The target is the flagellar protein FliT from Pantoea.

Target sequence: MHSQQVSINVYALAIRKLAAAHQTGEDLSDVKHQVDAVIQAMKEEMAVDKMVQIEMWGELLTILDSCSRNTAHPSWITVINHARYRVKSRKNTAVQYYRQISA

Starting antibody Fv, numbered sequentially along each chain: VH: QVQLQQWGAGLLKPSETLSLTCGVYGESLSIVLWSWVRQPPGKRLEWIGEILRLNLILYHPSLKSRVTISLDMSKNQFSLNLTSVTAADTAVYFCARRDYDIGALSGPWGQGTLVTVSS VL: DIQMTQSPSFVSASVGDRVTITCRASQGFVIDFAWYQQKPGKAPKLVIYAAQNHDSGVPSRFSGSGSGTEFTLTISSLQPEDFATYYCQHLLFFNSFGQGTKLEIK

In silico complex, binder last:
């Protein structure tokens, strides 16, 4: 099955595992670099349609928001919030580009 | 109807490189997640790493410096290389399919390959 | 390091018995747990995923429960084919598998 939702869930899984890695003692800087690489890999796999890209980033943000609301571990929250910040930045860039080609 | 078959050398000396290949039949590598797991004799299962996407592979942090998982899309195969083996790497090695929706190693699994590192 | 801990490590039981196996994580998460059955010389087989859901074809006598840091697998009436080793797994940990519970016939 090749759905947009399946692809988003895979990237969310990678980010959640990296957050758990930091909680278990892996260095924060190394974990952040790996999170950034995961987000970059998602960008490279995306369709070229900017509206589809905005939707994919939005869906990942929804998943990450649920992860940060339900945990008590500061180390986990730190990594999830870094990921949310980076994904928001990607979404905003896609929105700006979409507005330019729609004008 | 998806099947995984695995192969590779089962007897190694210390410092050699473990090399195993898993062939995937009935499904493309790009559809789901593909994992390597090992089980030392009489001990628990140990997750080694997995292919999440074609350009995204995660490894167990304790093995990251020695392990490489690779893909060959033309043959629909993925492989495991583990360098500088010791007796501690003696285990049955499995490849396995992970369905993300389930979140677990739903299978199918490869048949397992016993790799023995002589001391 | 975070470990998955199963108890008991070993169960001797008779056909028809009720058996409960527990898996704990050493720290709390929002958690997905899975249970696997493994017979000698075979690859593991998924039994329960997401704490309580059956994998396809798993008999109804198997049930899972719990959340947070503690999960249980219950077999309500043991059958001869249920004698095996059982492993739990926490999806998010790299050291993700419990040490196993060997279930043997008494």
């Amino acid at each position: 099955m090749h759905s947009q939702q399946v692809s988003i869930n895979v990237y969310a899984l990678a980010i959640r595992k990296l957050a758990a890695a930091h909680q278990t003692g892996e260095d924060l800087s190394d974990v952040k670099h790996q999170v950034d690489a995961v987000i970059q890999a998602m960008k490279e796999e995306m369709a070229v349609d900017k509206m589809v890209q905005i939707e994919m980033w939005g869906e990942l943000l929804t998943i990450l928001d649920s992860c940060s609301r339900n945990t008590a571990h500061p180390s986990w929250i730190t990594v999830i919030n870094h990921a949310r910040y980076r994904v928001k930045s990607r979404k905003n860039t896609a929105v700006q580009y979409y507005r330019q080609i729609s004008a | 109807q998806v099947q995984l078959q695995q192969w590779g050398a089962g007897l190694l000396k210390p410092s050699e490189t473990l090399s195993l290949t898993c062939g995937v039949y009935g499904e493309s590598l790009s559809i789901v997640l593909w994992s390597w797991v090992r089980q030392p004799p009489g001990k628990r299962l140990e997750w080694i790493g997995e292919i999440l996407r074609l350009n995204l592979i995660l490894y167990h942090p304790s093995l990251k410096s020695r392990v490489t998982i690779s893909l060959d899309m033309s043959k629909n195969q993925f492989s495991l290389n583990l360098t500088s083996v010791t007796a501690a790497d003696t285990a049955v090695y499995f490849c396995a399919r992970r369905d993300y929706d389930i979140g677990a190693l739903s299978g199918p699994w490869g048949q397992g390959t016993l790799v023995t590192v002589s001391s | 390091d975070i470990q998955m801990t199963q108890s008991p490590s070993f169960v001797s039981a008779s056909v028809g018995d009720r058996v409960t196996i527990t898996c704990r994580a050493s720290q709390g998460f929002v958690i997905d747990f899975a249970w696997y059955q493994q017979k000698p010389g075979k690859a593991p087989k998924l039994v329960i995923y997401a704490a309580q859901n059956h994998d396809s074809g798993v008999p109804s006598r198997f049930s899972g429960s719990g959340s947070g840091t503690e999960f249980t697998l219950t077999i309500s009436s043991l059958q001869p084919e249920d004698f095996a080793t059982y492993y739990c797994q926490h999806l998010l940990f790299f050291n993700s598998f419990g040490q196993g519970t060997k279930l043997e016939i008494k």

All structures here were predicted, and every effect on binding is a computed judgment of the modelled interface, not a measurement.

## Variant 1: CDR-H1

Heavy-chain S28→Q ranked worse than the starting design. Neither side chain made steady contact with FliT, so nothing local explained the drop. Elsewhere, light-chain F94 lost its packing against target K17, and heavy-chain R98 came near that lysine, bringing two positive charges together. These shifts may have outweighed a new salt bridge from heavy-chain K64 to target E26. The starting Fv remained the working design.

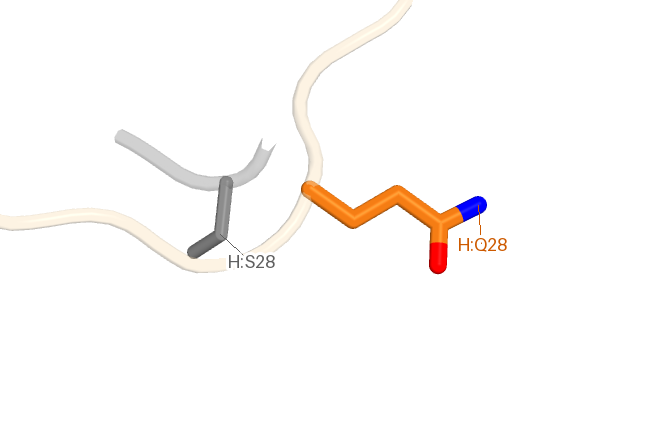
Heavy-chain S28→Q, with the old side chain gray and the new one orange; target residues, blue in these close-ups, are too distant to appear here. The close-ups each come from a single predicted structure, whose polar contacts are dashed; the text follows the consensus of the predictions, so the two can differ.

## Variant 2: CDR-H2, H3, L1 and L3

Heavy-chain E50→Q + heavy-chain Y100→N + light-chain G28→R + light-chain F93→M was expected to be a far weaker binder. No reliable pose emerged. Heavy-chain Y100 had packed against target V10, while the other three positions had only grazed FliT. Losing that aromatic ring could have hurt, as could removing the negative charge of heavy-chain E50 near target K17, but the effects could not be separated. The set was dropped.

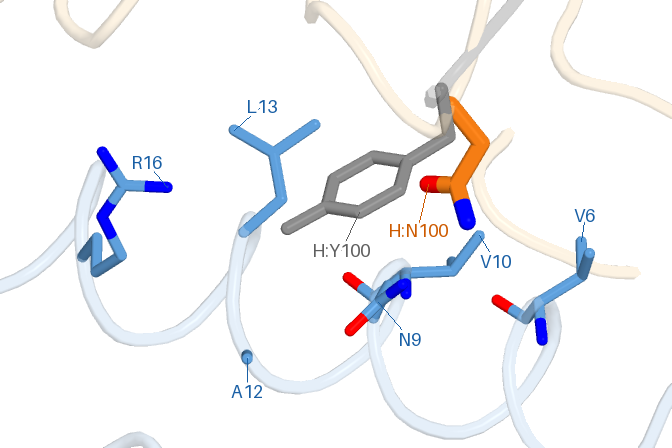
Heavy-chain Y100→N, laid onto the earlier design's pose, with target V6, N9, V10, A12, L13 and R16.

## Variant 3: CDR-H2

Heavy-chain L58→Y ranked worse and was not kept. The leucine had rested against target A14 and K17, whereas the tyrosine only brushed A14, L18 and V38. Heavy-chain E50 gained a salt bridge to target K17, but that lysine lost its backbone hydrogen bond with light-chain L91 and its packing with light-chain F94. A long, rigid ring probably fitted this part of the helix less well than a compact leucine.

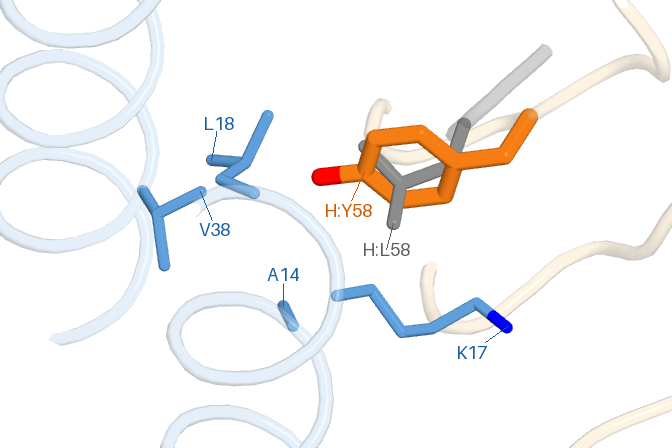
Heavy-chain L58→Y with target A14, K17, L18 and V38.

## Variant 4: CDR-L3

With light-chain F94→D, the Fv was expected to bind far more weakly. The phenylalanine had covered target K17 and A21, and with aspartate there was no credible pose. An acid beside a lysine can look attractive, but much of a lysine side chain is hydrocarbon. This patch apparently needed nonpolar cover more than an opposite charge, so the phenylalanine stayed.

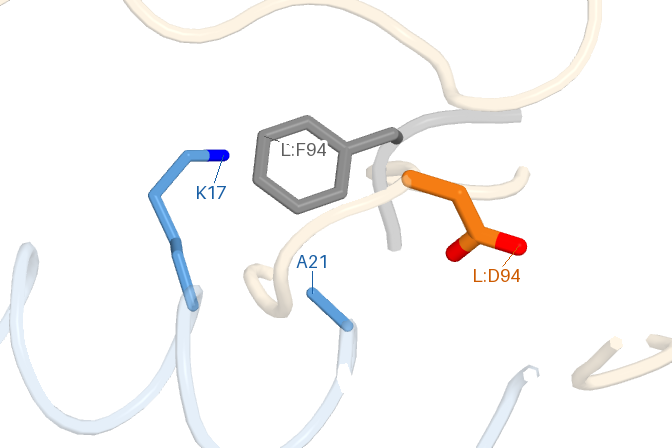
Light-chain F94→D with target K17 and A21.

## Variant 5: CDR-L3

Light-chain F93→W ranked below the working design. Phenylalanine had made only glancing contact with target K17 and A20, and the larger tryptophan did pack against A20. However, heavy-chain R98 again came close to the like-charged target K17, which may have offset the added contact. The mutation was discarded.

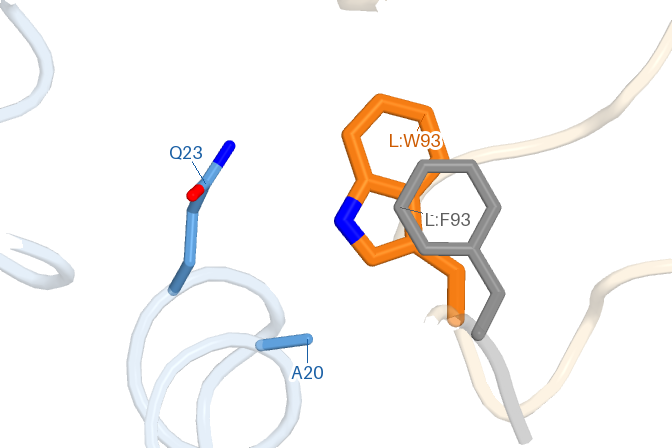
Light-chain F93→W with target A20 and Q23.

## Variant 6: CDR-H1, L1 and L3

Heavy-chain I31→V + light-chain G28→E + light-chain F29→S + light-chain L92→S was expected to be a weaker binder. Light-chain L92 had packed against target R16 and W76, and its serine replacement offered just a hydrogen bond to R16. Light-chain S29 gave up the phenylalanine's packing on target Q23 and W76, while light-chain E28 only skimmed target N70 and T71. Heavy-chain V31 lost the isoleucine's contact with target H2.

The shared theme was lost nonpolar contact, especially around target W76. That was a plausible cause, though no single mutation could be blamed, and none was kept.

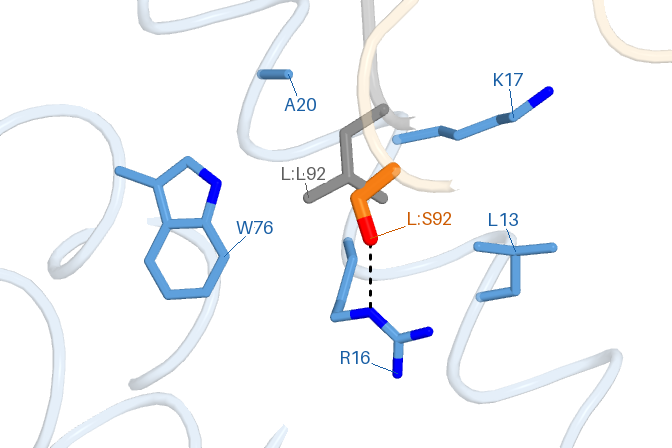
Light-chain L92→S with target L13, R16, K17, A20 and W76.

## Variant 7: CDR-H1 and H2

The heavy-chain set S30→Y + L33→M + L52→M + R53→Y ranked worse. Heavy-chain Y30 reached target H2, and both methionines packed against target L13, although heavy-chain M52 lost the leucine's contact with target V10. Heavy-chain R53 had packed on target V10 and Y11 and formed a salt bridge with E45. The tyrosine instead hydrogen-bonded to E45 and leaned against it.

Heavy-chain L56 also came off target Y11, and heavy-chain R98 approached target K17. The new contacts seemingly did not repay these changes, and the working design stayed as it was.

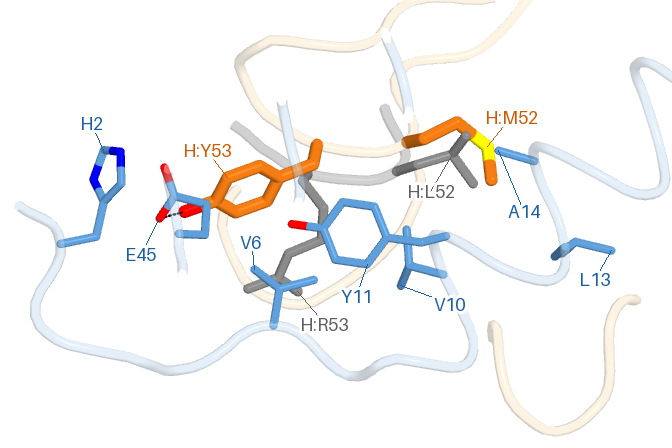
Heavy-chain R53→Y + L52→M with target H2, V6, V10, Y11, L13, A14 and E45.

## Variant 8: CDR-H2

A weaker binder was expected from heavy-chain N55→W. Asparagine had hydrogen-bonded to target E44, while tryptophan packed against Y11, V38 and A41. That contact seemed to come at its neighbors' expense, since heavy-chain R53 and L56 both lost their packing on target Y11. Heavy-chain E50 and K64 gained salt bridges, but heavy-chain R98 again neared target K17. A small polar residue probably suited this acidic edge better, and the asparagine was retained.

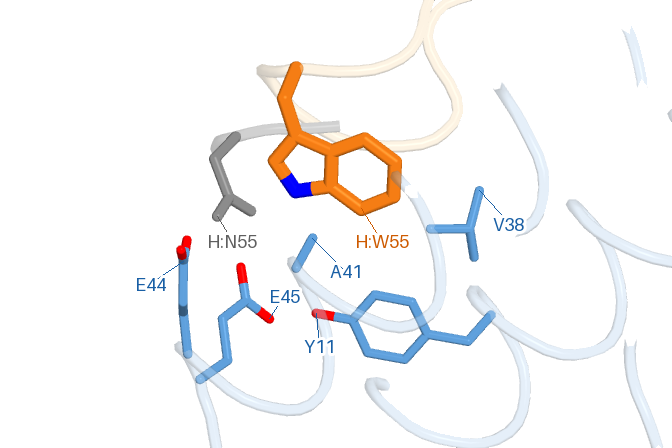
Heavy-chain N55→W with target Y11, V38, A41, E44 and E45.

## Variant 9: CDR-H1, H2, L1 and L3

Heavy-chain I31→N + heavy-chain R53→N + light-chain G28→H + light-chain L92→I ranked far worse. The complex could not be modelled with confidence. The set altered heavy-chain residues that had held target H2, V10, Y11 and E45, along with the light-chain leucine on target R16 and W76. Isoleucine is also nonpolar, but branches closer to the backbone and need not fit the same space. This variant could not show which change mattered, and it was dropped.

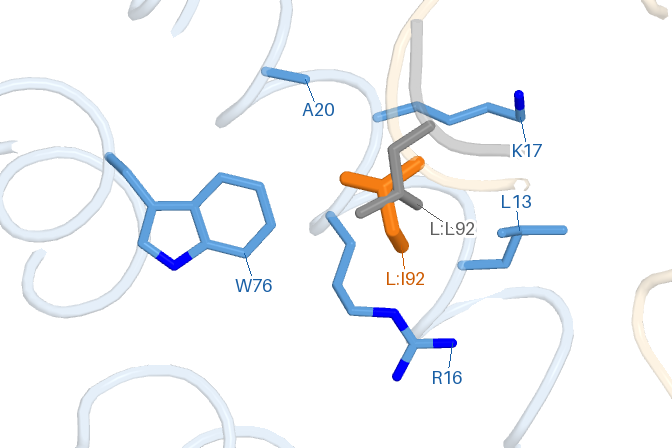
Light-chain L92→I with target L13, R16, K17, A20 and W76.

## Variant 10: CDR-H2

Heavy-chain L54→P was expected to be a stronger binder. The leucine had no steady target contact, and the proline only grazed target E45. Light-chain Q27 gained packing on target Q23, while light-chain V30 and L91 lost contacts with target N70 and K17, respectively. These shifts did not clearly explain the gain. Proline restricts the backbone, so it may have steadied the loop carrying the neighboring contact residues. This variant became the working design.

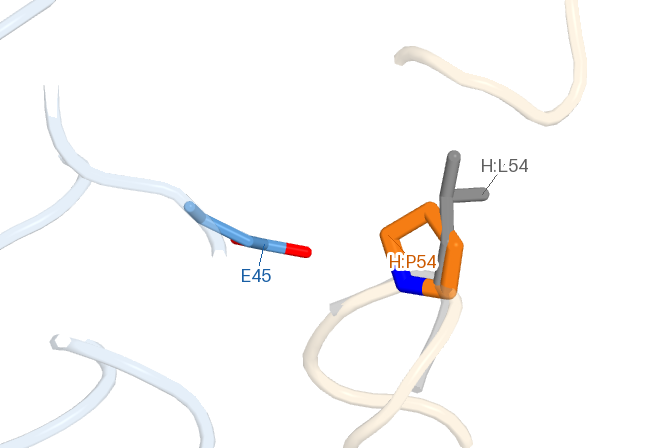
Heavy-chain L54→P with target E45.

## Variant 11: CDR-L1

Light-chain F29→Y ranked about the same as the new working design. In that design the phenylalanine only brushed target R16 and T71, and tyrosine was similarly loose against N70 and T71. The added hydroxyl found no steady partner, which fitted the neutral result. Phenylalanine was kept.

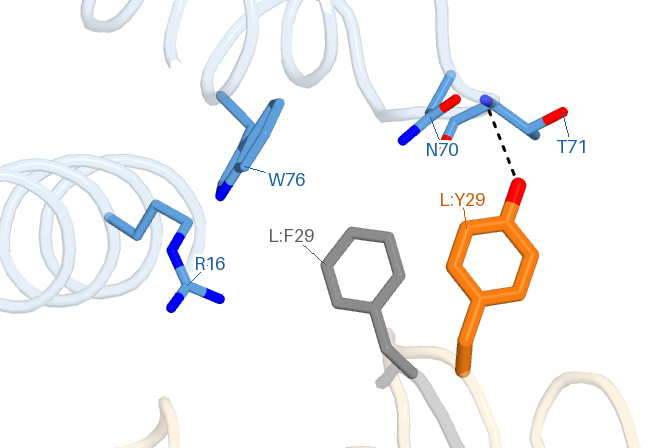
Light-chain F29→Y with target R16, N70, T71 and W76.

## Variant 12: CDR-H2

Heavy-chain R53→S was expected to bind more weakly than the working design. Arginine had lain against target V10, Y11 and E45 and formed a salt bridge with E45, whereas serine hardly reached Y11. Heavy-chain N55 picked up a hydrogen bond to target E45, but heavy-chain Y100 lost its packing on target L13. In this setting, the short side chain apparently left too much of the arginine's surface uncovered. The mutation was not adopted.

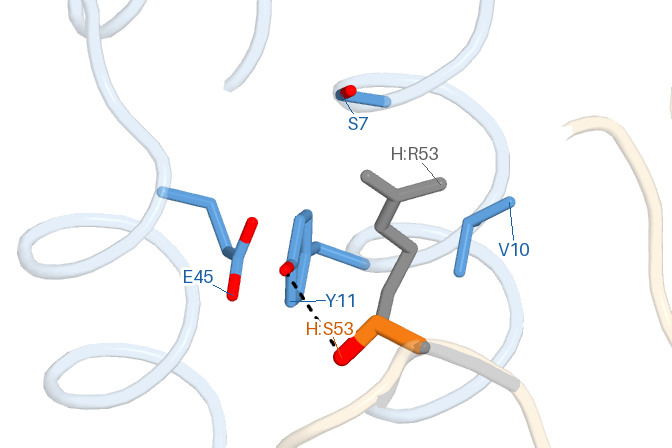
Heavy-chain R53→S with target S7, V10, Y11 and E45.

## Variant 13: CDR-H2 and L3

Heavy-chain L52→Y + heavy-chain L58→E + light-chain L91→F + light-chain L92→P ranked far below the working design. No dependable pose was found. The heavy-chain leucines had covered target V10, A14 and K17. Light-chain L92 had packed on target R16 and W76, while light-chain L91 had only grazed target K17. A charge against the nonpolar helix face or a proline reshaping CDR-L3 could each have been disruptive, but neither was tested alone. All four leucines stayed.

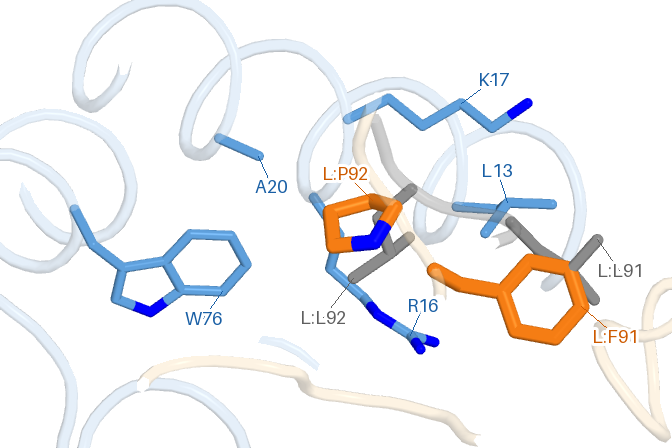
Light-chain L92→P + L91→F with target L13, R16, K17, A20 and W76.

## Variant 14: CDR-H2

Heavy-chain R53→N alone was expected to be a far weaker binder. It left no trustworthy pose, so the arginine was retained. Asparagine lacks both the charge that had paired with target E45 and the long stem that had lain against V10 and Y11. Serine lacks them too, however, and the contacts did not explain why asparagine fared so much worse. This mutation might also have contributed to the result of variant 9.

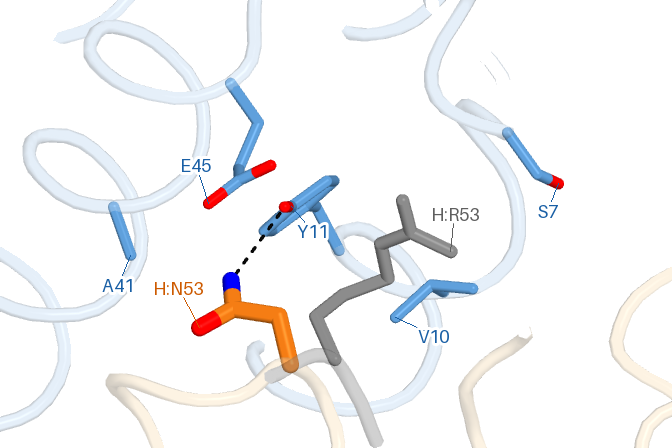
Heavy-chain R53→N with target S7, V10, Y11, A41 and E45.

## Variant 15: CDR-H1, H2 and L1

Heavy-chain S28→Q + heavy-chain L52→F + heavy-chain R53→S + light-chain V30→P ranked better. Heavy-chain F52 kept the leucine's packing on target V10 and A14 and added L13. Heavy-chain S53 replaced the arginine's packing and salt bridge with hydrogen bonds to target Y11 and E45. Heavy-chain position 28 and light-chain position 30 had no steady contact before or after.

Heavy-chain N55 also gained hydrogen bonds to target E45, and light-chain F93 gained a backbone hydrogen bond with target K17. Against that, heavy-chain Y100 lost contact with target N9 and V10, and heavy-chain L58 with target K17.

Both heavy-chain S28→Q and R53→S had ranked worse alone, so context mattered. Perhaps the larger ring and smaller neighbor together let CDR-H2 sit differently on the helix, but no variant isolated that pairing. All four mutations entered the working design.

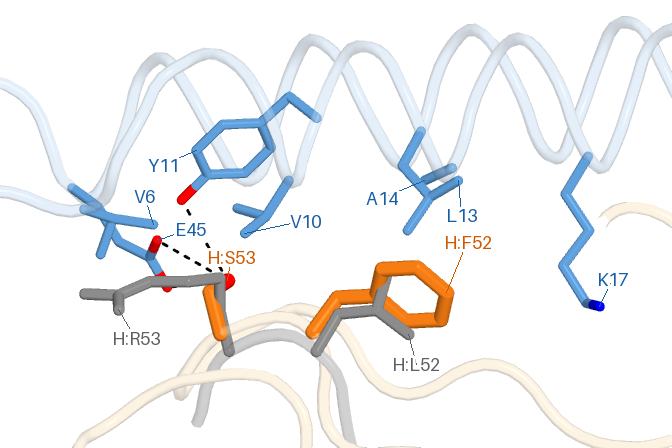
Heavy-chain R53→S + L52→F with target V6, V10, Y11, L13, A14, K17 and E45.

## Variant 16: CDR-H1

With heavy-chain V32→P, the Fv was expected to be a stronger binder. Valine had only brushed target V6, while proline packed against V10. Heavy-chain Y100 also regained its hydrogen bond to the backbone of target N9 and packed on L13. The proline plausibly supplied both a nonpolar ring and a firmer loop shape beside the helix. It was carried forward.

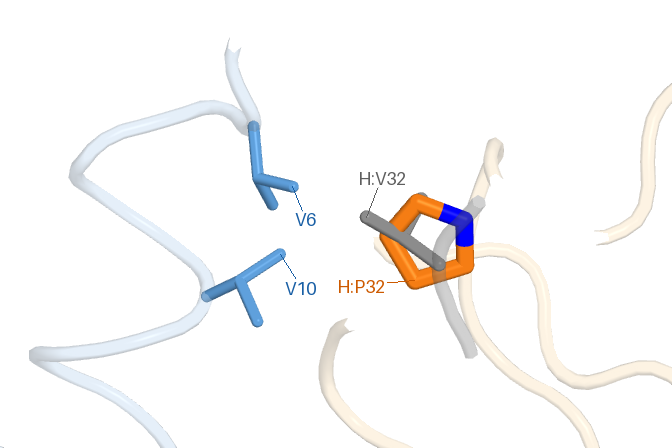
Heavy-chain V32→P with target V6 and V10.

## The resulting design

Variant 16 was the best overall, ranking far better than the start with a confidently predicted interface. It carried heavy-chain S28→Q + V32→P + L52→F + R53→S + L54→P and light-chain V30→P.

Final sequence: VH: QVQLQQWGAGLLKPSETLSLTCGVYGEQLSIPLWSWVRQPPGKRLEWIGEIFSPNLILYHPSLKSRVTISLDMSKNQFSLNLTSVTAADTAVYFCARRDYDIGALSGPWGQGTLVTVSS VL: DIQMTQSPSFVSASVGDRVTITCRASQGFPIDFAWYQQKPGKAPKLVIYAAQNHDSGVPSRFSGSGSGTEFTLTISSLQPEDFATYYCQHLLFFNSFGQGTKLEIK

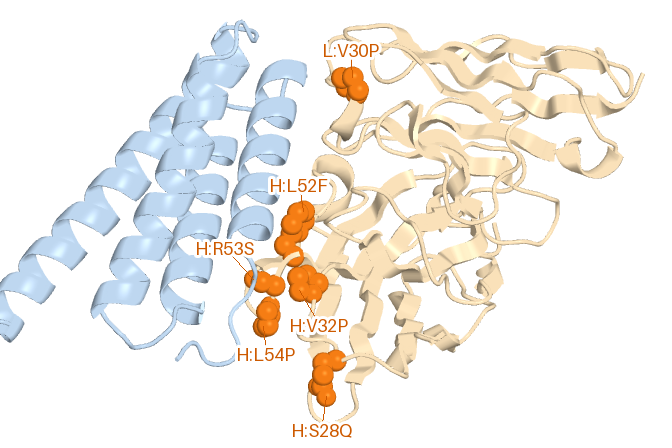
The whole final complex, with the target pale blue, the binder pale orange and side chains that differ from the start as orange spheres.

## What the predictions favored against FliT

The predictions favored nonpolar cover along the target helix from N9 to A21. Heavy-chain P32, L33, F52 and L58 covered target V10, L13 and A14 between them, with the aromatic heavy-chain Y100 against target N9 and L13. Heavy-chain L56 added a leucine against target Y11 and V38.

Target K17 was best met with aromatic packing from heavy-chain W47 and light-chain F94, plus backbone hydrogen bonds involving light-chain L91 and F93. Target R16 paired with the acidic light-chain D32, while the nonpolar light-chain L92 bridged target R16 and W76. Target E45 took hydrogen bonds from the small polar heavy-chain S53 and N55, although serine was favored over arginine only alongside the other mutations of variant 15. Prolines at heavy-chain 32 and 54 each improved the ranking as single changes.

The clearest things to avoid were aspartate at light-chain 94 and asparagine at heavy-chain 53. Larger aromatics at heavy-chain 55 and 58 and light-chain 93 were also disfavored, even where they added packing. Poses that brought heavy-chain R98 near target K17 repeatedly ranked worse, though that repulsion was never isolated as the cause.